# Substitutions in a nanobody designed against a 2Fe-2S protein

The target was a 2Fe-2S iron-sulfur cluster binding domain-containing protein from Pseudomonadota.

Target sequence: MARMTVVDRDGKEHAIDAKPGMKLMEILRELDYGVAAICGGLCSCATCHVFIDEAWVARVPKKQSDEQDLLNELPDYQPATSRLSCQVDFTEALDGLKVTIAADT

Starting nanobody, numbered sequentially along the chain: QVQLQESGGGLVQPGGSLRLSCAASGFSFGRYFMYWVRQAPEKGLEWVSTITSKGSLTYYKDSVKGRFTVSRDNAKNTLYLQMNSLKPEDAAQYYCARDSYKYGGELYRGQGTQVTVSS

In silico complex, binder last:
Amino acid sequence: MARMTVVDRDGKEHAIDAKPGMKLMEILRELDYGVAAICGGLCSCATCHVFIDEAWVARVPKKQSDEQDLLNELPDYQPATSRLSCQVDFTEALDGLKVTIAADT
Amino acid sequence: QVQLQESGGGLVQPGGSLRLSCAASGFSFGRYFMYWVRQAPEKGLEWVSTITSKGSLTYYKDSVKGRFTVSRDNAKNTLYLQMNSLKPEDAAQYYCARDSYKYGGELYRGQGTQVTVSS
């Protein structure tokens, strides 16, 4: 088990334990305050949009072009921190990760 | 308050066409990605299509690509789904949806409109 801090849409921080080896979206979709992820990780929706804490952005995998194309269309896109959580593998290297659930888009 | 109202469903033969509409109110429609989802009896909610806020990008579930077209008219606060070459497996309650602010990652959606495909 690894740890994560998840900031919900009201700004409240939640400390959770999660199993490494799955997509970040898969962890977040199980939370009561989490993401809808309606396309199931096909990089075809924005309902898994999150902001990766700036201390952690260098440790997550680089965005691919199809993720970037979709993110560019979001009104709340933040170039430094925005990710689709279905495109981020939650690995043991991300133990302690902090993410913020994106607000209504 | 967010309101979504779907219409345009009905009974159609296989190979037929329907055009669904969704009237939106209570939010700034043109600032939001919109989605079509559907639910068949005894099945979970299934994503069908995505359209970006200004309509510049569209995405489709593989089984409907080439047959369904999502569009929007932001001046009329209306979302559309043109469904061509309908198949029995497309029969479902169809909902337009917006991502929800509410806890649980839920969607705002309307009451839905029924699409029935039978010979």

All structures and effects on binding were computed by a model rather than measured.

## 1. Tyr35Met

In the binder's CDR1, Tyr35 lay against target Ile38, Cys45 and Thr47 and hydrogen-bonded to the Ala46 backbone. Methionine was predicted to be strongly deleterious, and the parent was kept. The variant could not be placed reliably on the target, suggesting that the ring, its hydroxyl or both helped anchor the complex.

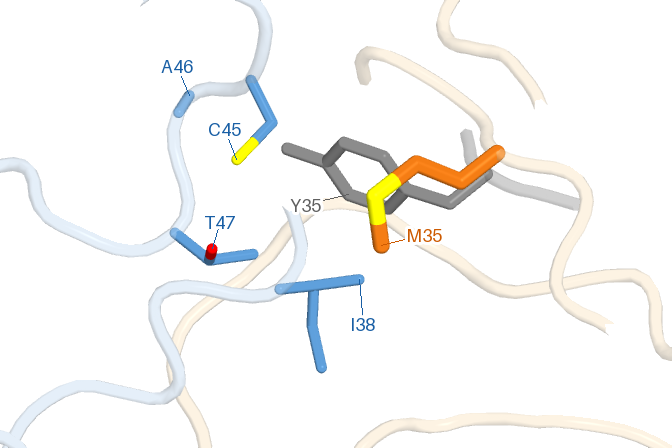
Tyr35Met, with the old side chain in gray, the new one in orange, and target Ile38, Cys45, Ala46 and Thr47 in blue. Here and below, any dashes link polar atoms that lie close in one sampled model; the text counts only contacts that most of the models share.

## 2. Tyr101Glu and Tyr103Arg

In CDR3, Tyr101 rested on target Arg9 and Asp104, while Tyr103 grazed target Asp32. Together the substitutions were predicted to be neutral and were not retained. Both new side chains brushed target Arg9, and Arg103 also skimmed Asp32. Binder Asp99 came near the like-charged target Asp104. Opposing effects may have cancelled.

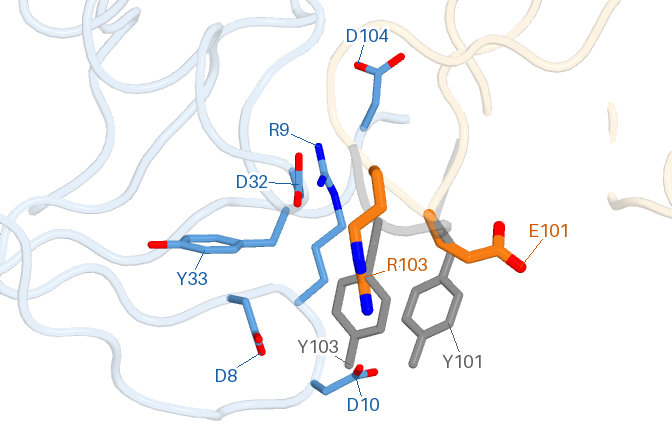
Tyr101Glu and Tyr103Arg with target Arg9, Asp32 and Asp104.

## 3. Phe33Arg and Tyr35His

Binder Phe33 sat against target Ala46, Leu70, Glu73 and Leu74, while binder Tyr35 engaged Ile38 and the Cys45–Thr47 segment. Predicted affinity decreased sharply, leaving the parent in place. No dependable binding geometry emerged. A charge probably suited the largely nonpolar patch poorly, although the two effects could not be separated.

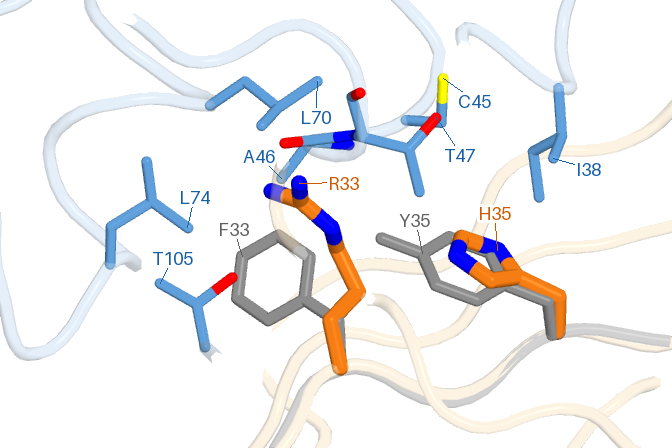
Phe33Arg and Tyr35His overlaid on the parent's pose, with target Ile38, Cys45, Thr47, Leu70 and Leu74.

## 4. Arg31Leu

Arg31 of CDR1 made only glancing contact with target Pro75. Leucine left predicted affinity essentially unchanged and was not adopted. It touched Pro75 just as lightly, consistent with a peripheral position. New polar contacts between CDR3 and target Arg9 brought no evident benefit.

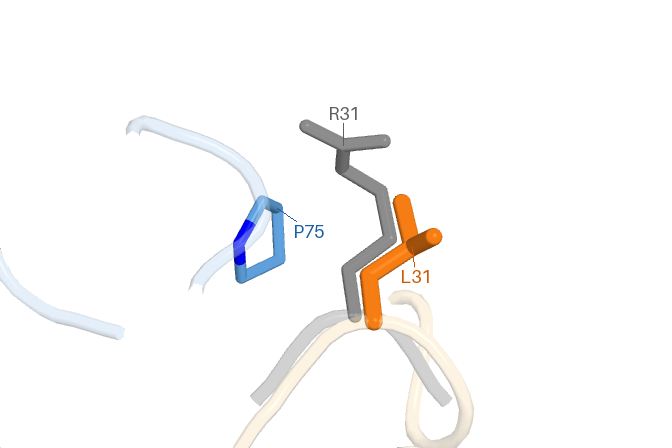
Arg31Leu beside target Pro75.

## 5. Tyr103Arg

Binder Tyr103, which only grazed target Asp32, was replaced on its own. The substitution was predicted to be beneficial, and this variant became the parent. Arg103 formed a salt bridge with target Asp8 and leaned on target Tyr33. The backbone of binder Lys102 gained a hydrogen bond to target Arg9, while binder Gly105 lost one to target Gly34. A long cationic side chain plausibly suited this acidic edge, and Glu101 had apparently offset the gain in variant 2.

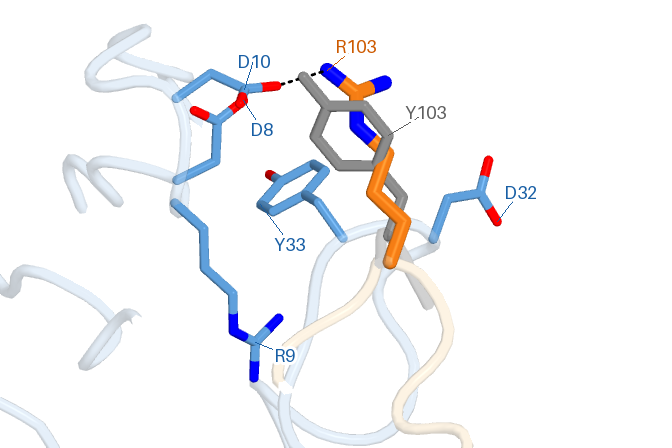
Tyr103Arg with target Asp8, Arg9, Asp32 and Tyr33.

## 6. Tyr35Met

In the new parent, Tyr35 still contacted target Ile38, Cys45 and Thr47 and bonded to the Ala46 backbone. The variant was far inferior by the score and was discarded. Methionine reached Ile38 and Thr47 but lost Cys45 and the hydrogen bond, so hydrophobic contact alone seemed insufficient here.

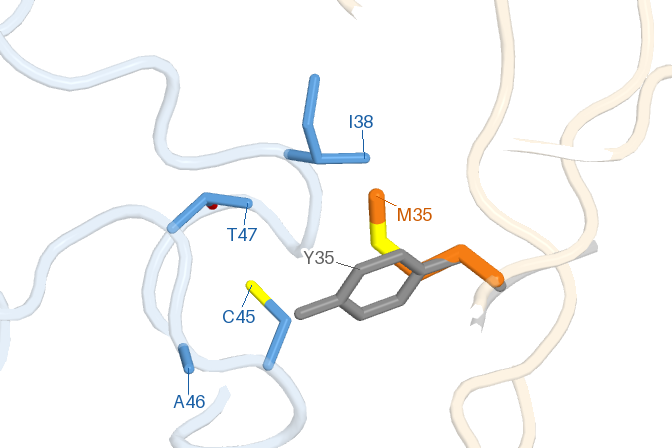
Tyr35Met with target Ile38, Cys45, Ala46 and Thr47.

## 7. Tyr32His

Tyr32 of CDR1 lay against target Asp104 and hydrogen-bonded to it. Histidine was expected to reduce affinity, so tyrosine stayed. The shorter side chain scarcely reached Asp104, which may explain the decline, along with lost CDR3 contacts to target Arg9 and Tyr33.

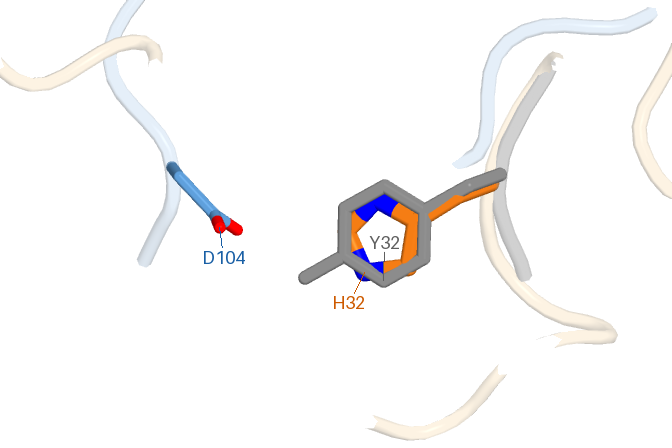
Tyr32His beside target Asp104.

## 8. Phe33Val and Arg98Asn

Binder Phe33 covered target Ala46, Leu70, Glu73 and Leu74, and Arg98 of CDR3 formed a salt bridge with target Asp104. The pair was predicted to be highly deleterious and was rejected. Val33 only brushed Glu73 and Leu74, Asn98 held no stable contact, and the nanobody shifted on the target. Lost packing, lost charge pairing or both could have been responsible.

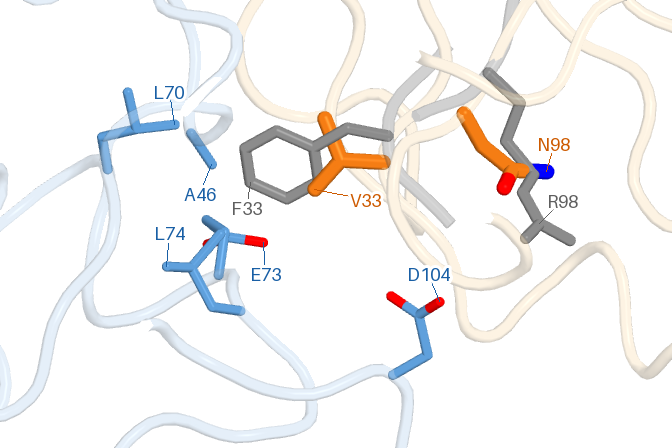
Phe33Val and Arg98Asn with target Ala46, Leu70, Glu73, Leu74 and Asp104.

## 9. Tyr101Trp

Binder Tyr101 rested on target Ala103 and Asp104, with a backbone hydrogen bond to target Arg9. Predicted affinity decreased with tryptophan, and the parent was retained. Trp101 kept only faint contact with Arg9 and Asp104, suggesting that the larger ring fitted poorly between these charged residues.

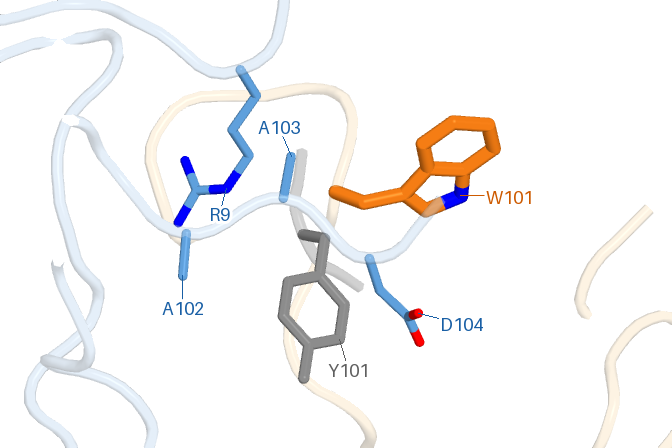
Tyr101Trp with target Arg9, Ala103 and Asp104.

## 10. Gly105Val

Gly105 of CDR3 skimmed target Gly34, Val35 and Ala36. Valine was expected to reduce affinity greatly and was not kept. It found no lasting contact, and binder Tyr32, Lys102 and Arg103 each lost an interaction. Branching next to the backbone may have distorted a loop conformation that glycine permitted.

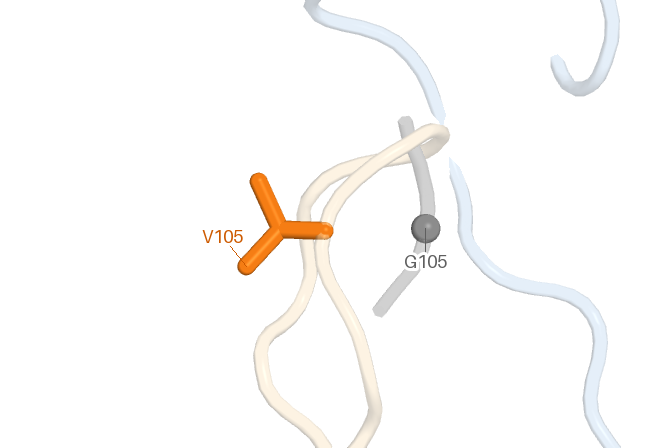
Gly105Val, with the parent overlaid on the variant's pose.

## 11. Gly105Arg

The same glycine, lightly touching target Gly34–Ala36, was changed to arginine. This variant was inferior by the score, so glycine remained. Arg105 hydrogen-bonded to the backbone of target Arg29 and contacted target Val35, but neighboring binder residues lost interactions with target Asp32 and Tyr33. Accommodating a large side chain probably cost more than its contacts returned.

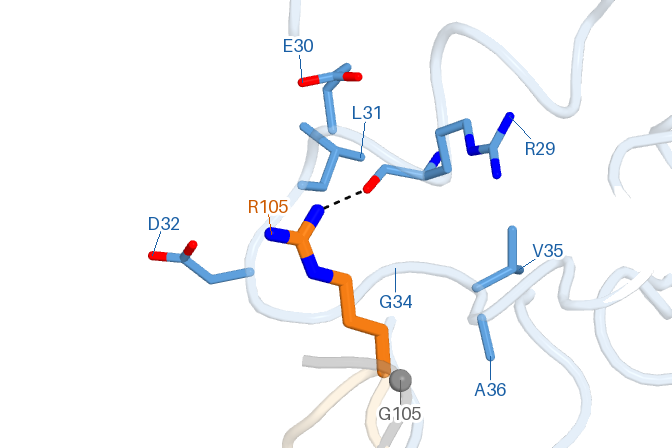
Gly105Arg with target Arg29, Asp32, Gly34, Val35 and Ala36.

## 12. Ser56Arg and Asp99Leu

Ser56 of CDR2 hydrogen-bonded to Glu73 on a target helix, and Asp99 of CDR3 lay against target Thr47. Predicted affinity increased, and both substitutions were carried forward. Arg56 ran alongside Glu73 and formed a salt bridge with it, while Leu99 kept the Thr47 contact. Binder Tyr35 moved its hydrogen bond to the target Cys45 backbone, and binder Tyr32 lost its hold on target Asp104. The gain could reflect the new charge pair, removal of a carboxylate facing an acidic target, or both.

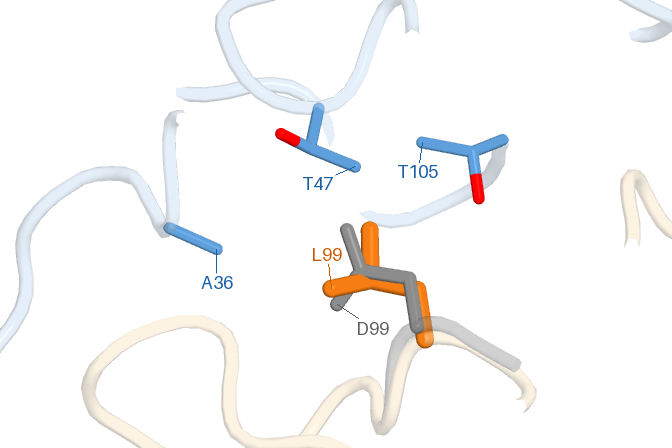
Asp99Leu with target Ala36, Thr47 and Thr105.

## 13. Gly105Ser

Binder Gly105 now grazed target Arg9, Gly34 and Ala36. Serine was predicted to be neutral, and the parent was unchanged. Ser105 made no persistent contact, although binder Leu99 gained one with target Asp104. Set beside valine and arginine, this suggested a position that tolerated small side chains.

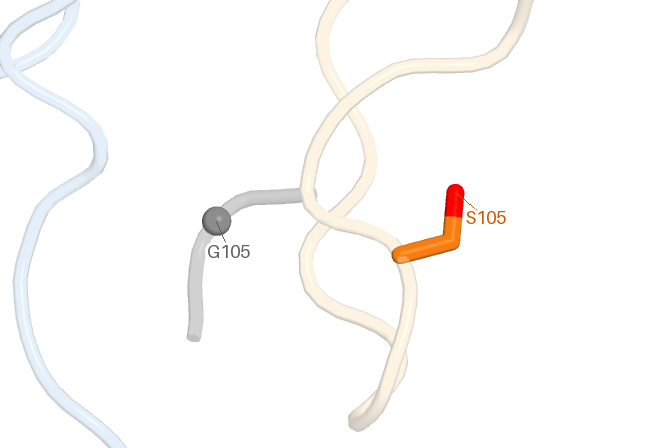
Gly105Ser, with the parent superimposed on the variant's pose.

## 14. Tyr101Asn

Binder Tyr101 lay on Ala103 and Asp104 near the target's C-terminus. Asparagine was expected to enhance affinity, and the variant became the parent. Asn101 preserved both contacts and added a hydrogen bond to the Asp104 backbone, while binder Arg103 regained contact with target Tyr33. A compact, neutral amide probably satisfied the backbone without adding bulk or charge repulsion.

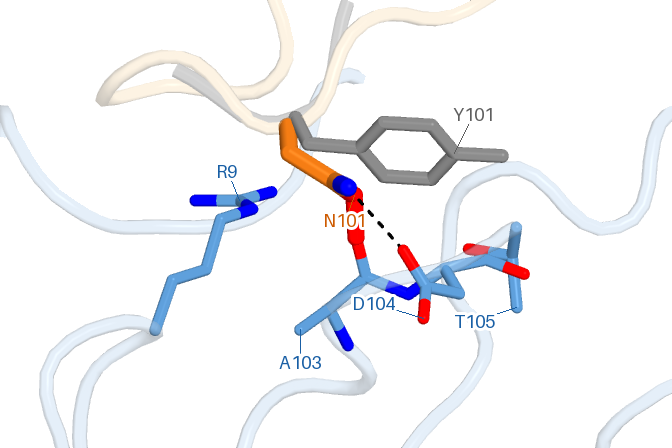
Tyr101Asn with target Arg9, Ala103, Asp104 and Thr105.

## 15. Asn101Leu

Binder Asn101 contacted target Ala103 and Asp104 and bonded to the latter's backbone. Leucine was predicted to be deleterious and was not adopted. It retained only the packing against Asp104. Because the two side chains are similar in size, the comparison pointed to the amide's hydrogen bond as the useful feature.

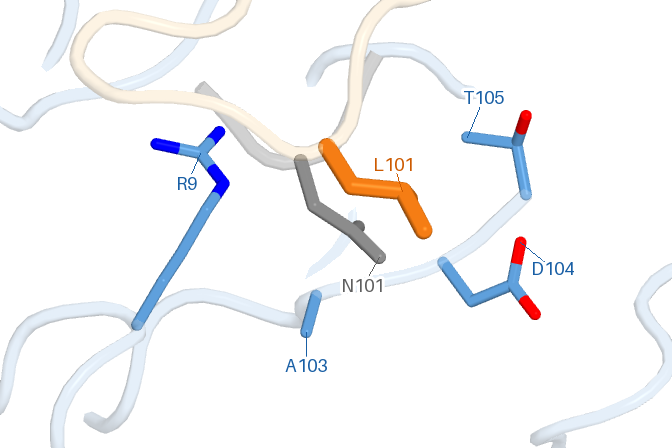
Asn101Leu with target Arg9, Ala103, Asp104 and Thr105.

## 16. Phe33Pro and Asn101Lys

Binder Phe33 bridged target Ala46 and the Leu70–Leu74 patch, while Asn101 engaged target Ala103 and Asp104. Predicted affinity decreased steeply, and the parent stood. Pro33 had no consistent contact. Lys101 kept the packing and gained a salt bridge with target Asp76 and a backbone hydrogen bond to target Arg9, but lost the bond to Asp104. Removal of the aromatic ring was a plausible cause, though it was not isolated.

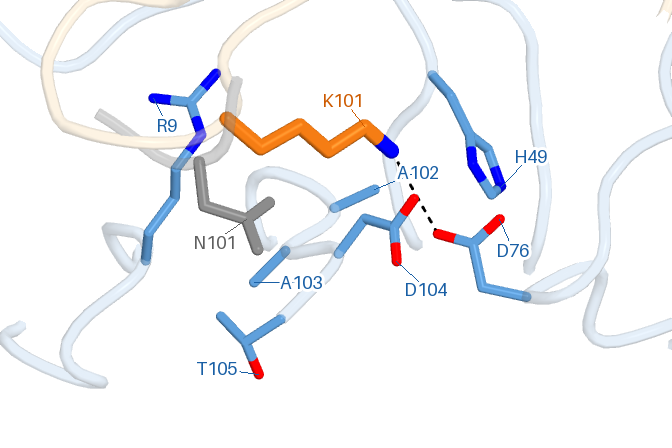
Asn101Lys with target Arg9, Asp76, Ala103 and Asp104.

## Final design and target preferences

Variant 14 was the best overall. It carried Ser56Arg, Asp99Leu, Tyr101Asn and Tyr103Arg, was far superior to the starting design by the score, and had a confidently predicted interface.

Final sequence: QVQLQESGGGLVQPGGSLRLSCAASGFSFGRYFMYWVRQAPEKGLEWVSTITSKGRLTYYKDSVKGRFTVSRDNAKNTLYLQMNSLKPEDAAQYYCARLSNKRGGELYRGQGTQVTVSS

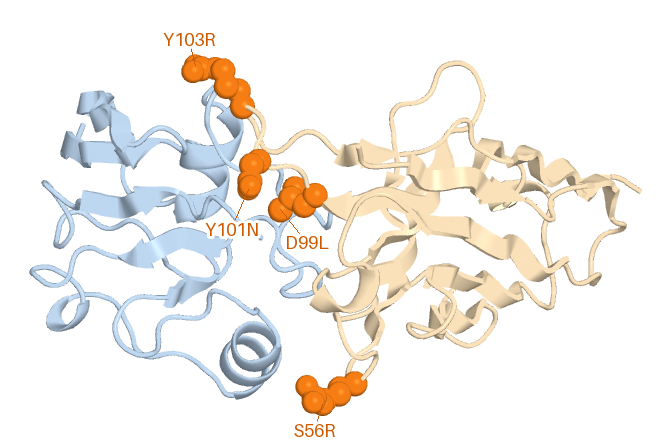
The final complex, with the target in pale blue, the binder in pale orange, and side chains that differ from the start as orange spheres.

The predictions favored an aromatic core in the binder, with Tyr35 packing and hydrogen-bonding against the target's Ile38–Thr47 loop and Phe33 covering target Leu70 and Leu74. Every variant lacking either fared far worse, although Phe33 was never replaced alone. Binder Trp47, Thr50, Thr52, Leu57, Tyr59 and Leu107 extended this surface but were not varied.

Around the core, the predictions favored arginine at binder position 103 near target Asp32 and Tyr33, and a small, neutral hydrogen-bonding residue at 101 against target Asp104. Binder Arg56 opposite target Glu73 and Leu99 on target Thr47 were favored as a pair. Binder position 105 was best left as glycine or serine. The predictions argued against valine or arginine there, against tryptophan, leucine and probably glutamate at 101, and against histidine at 32.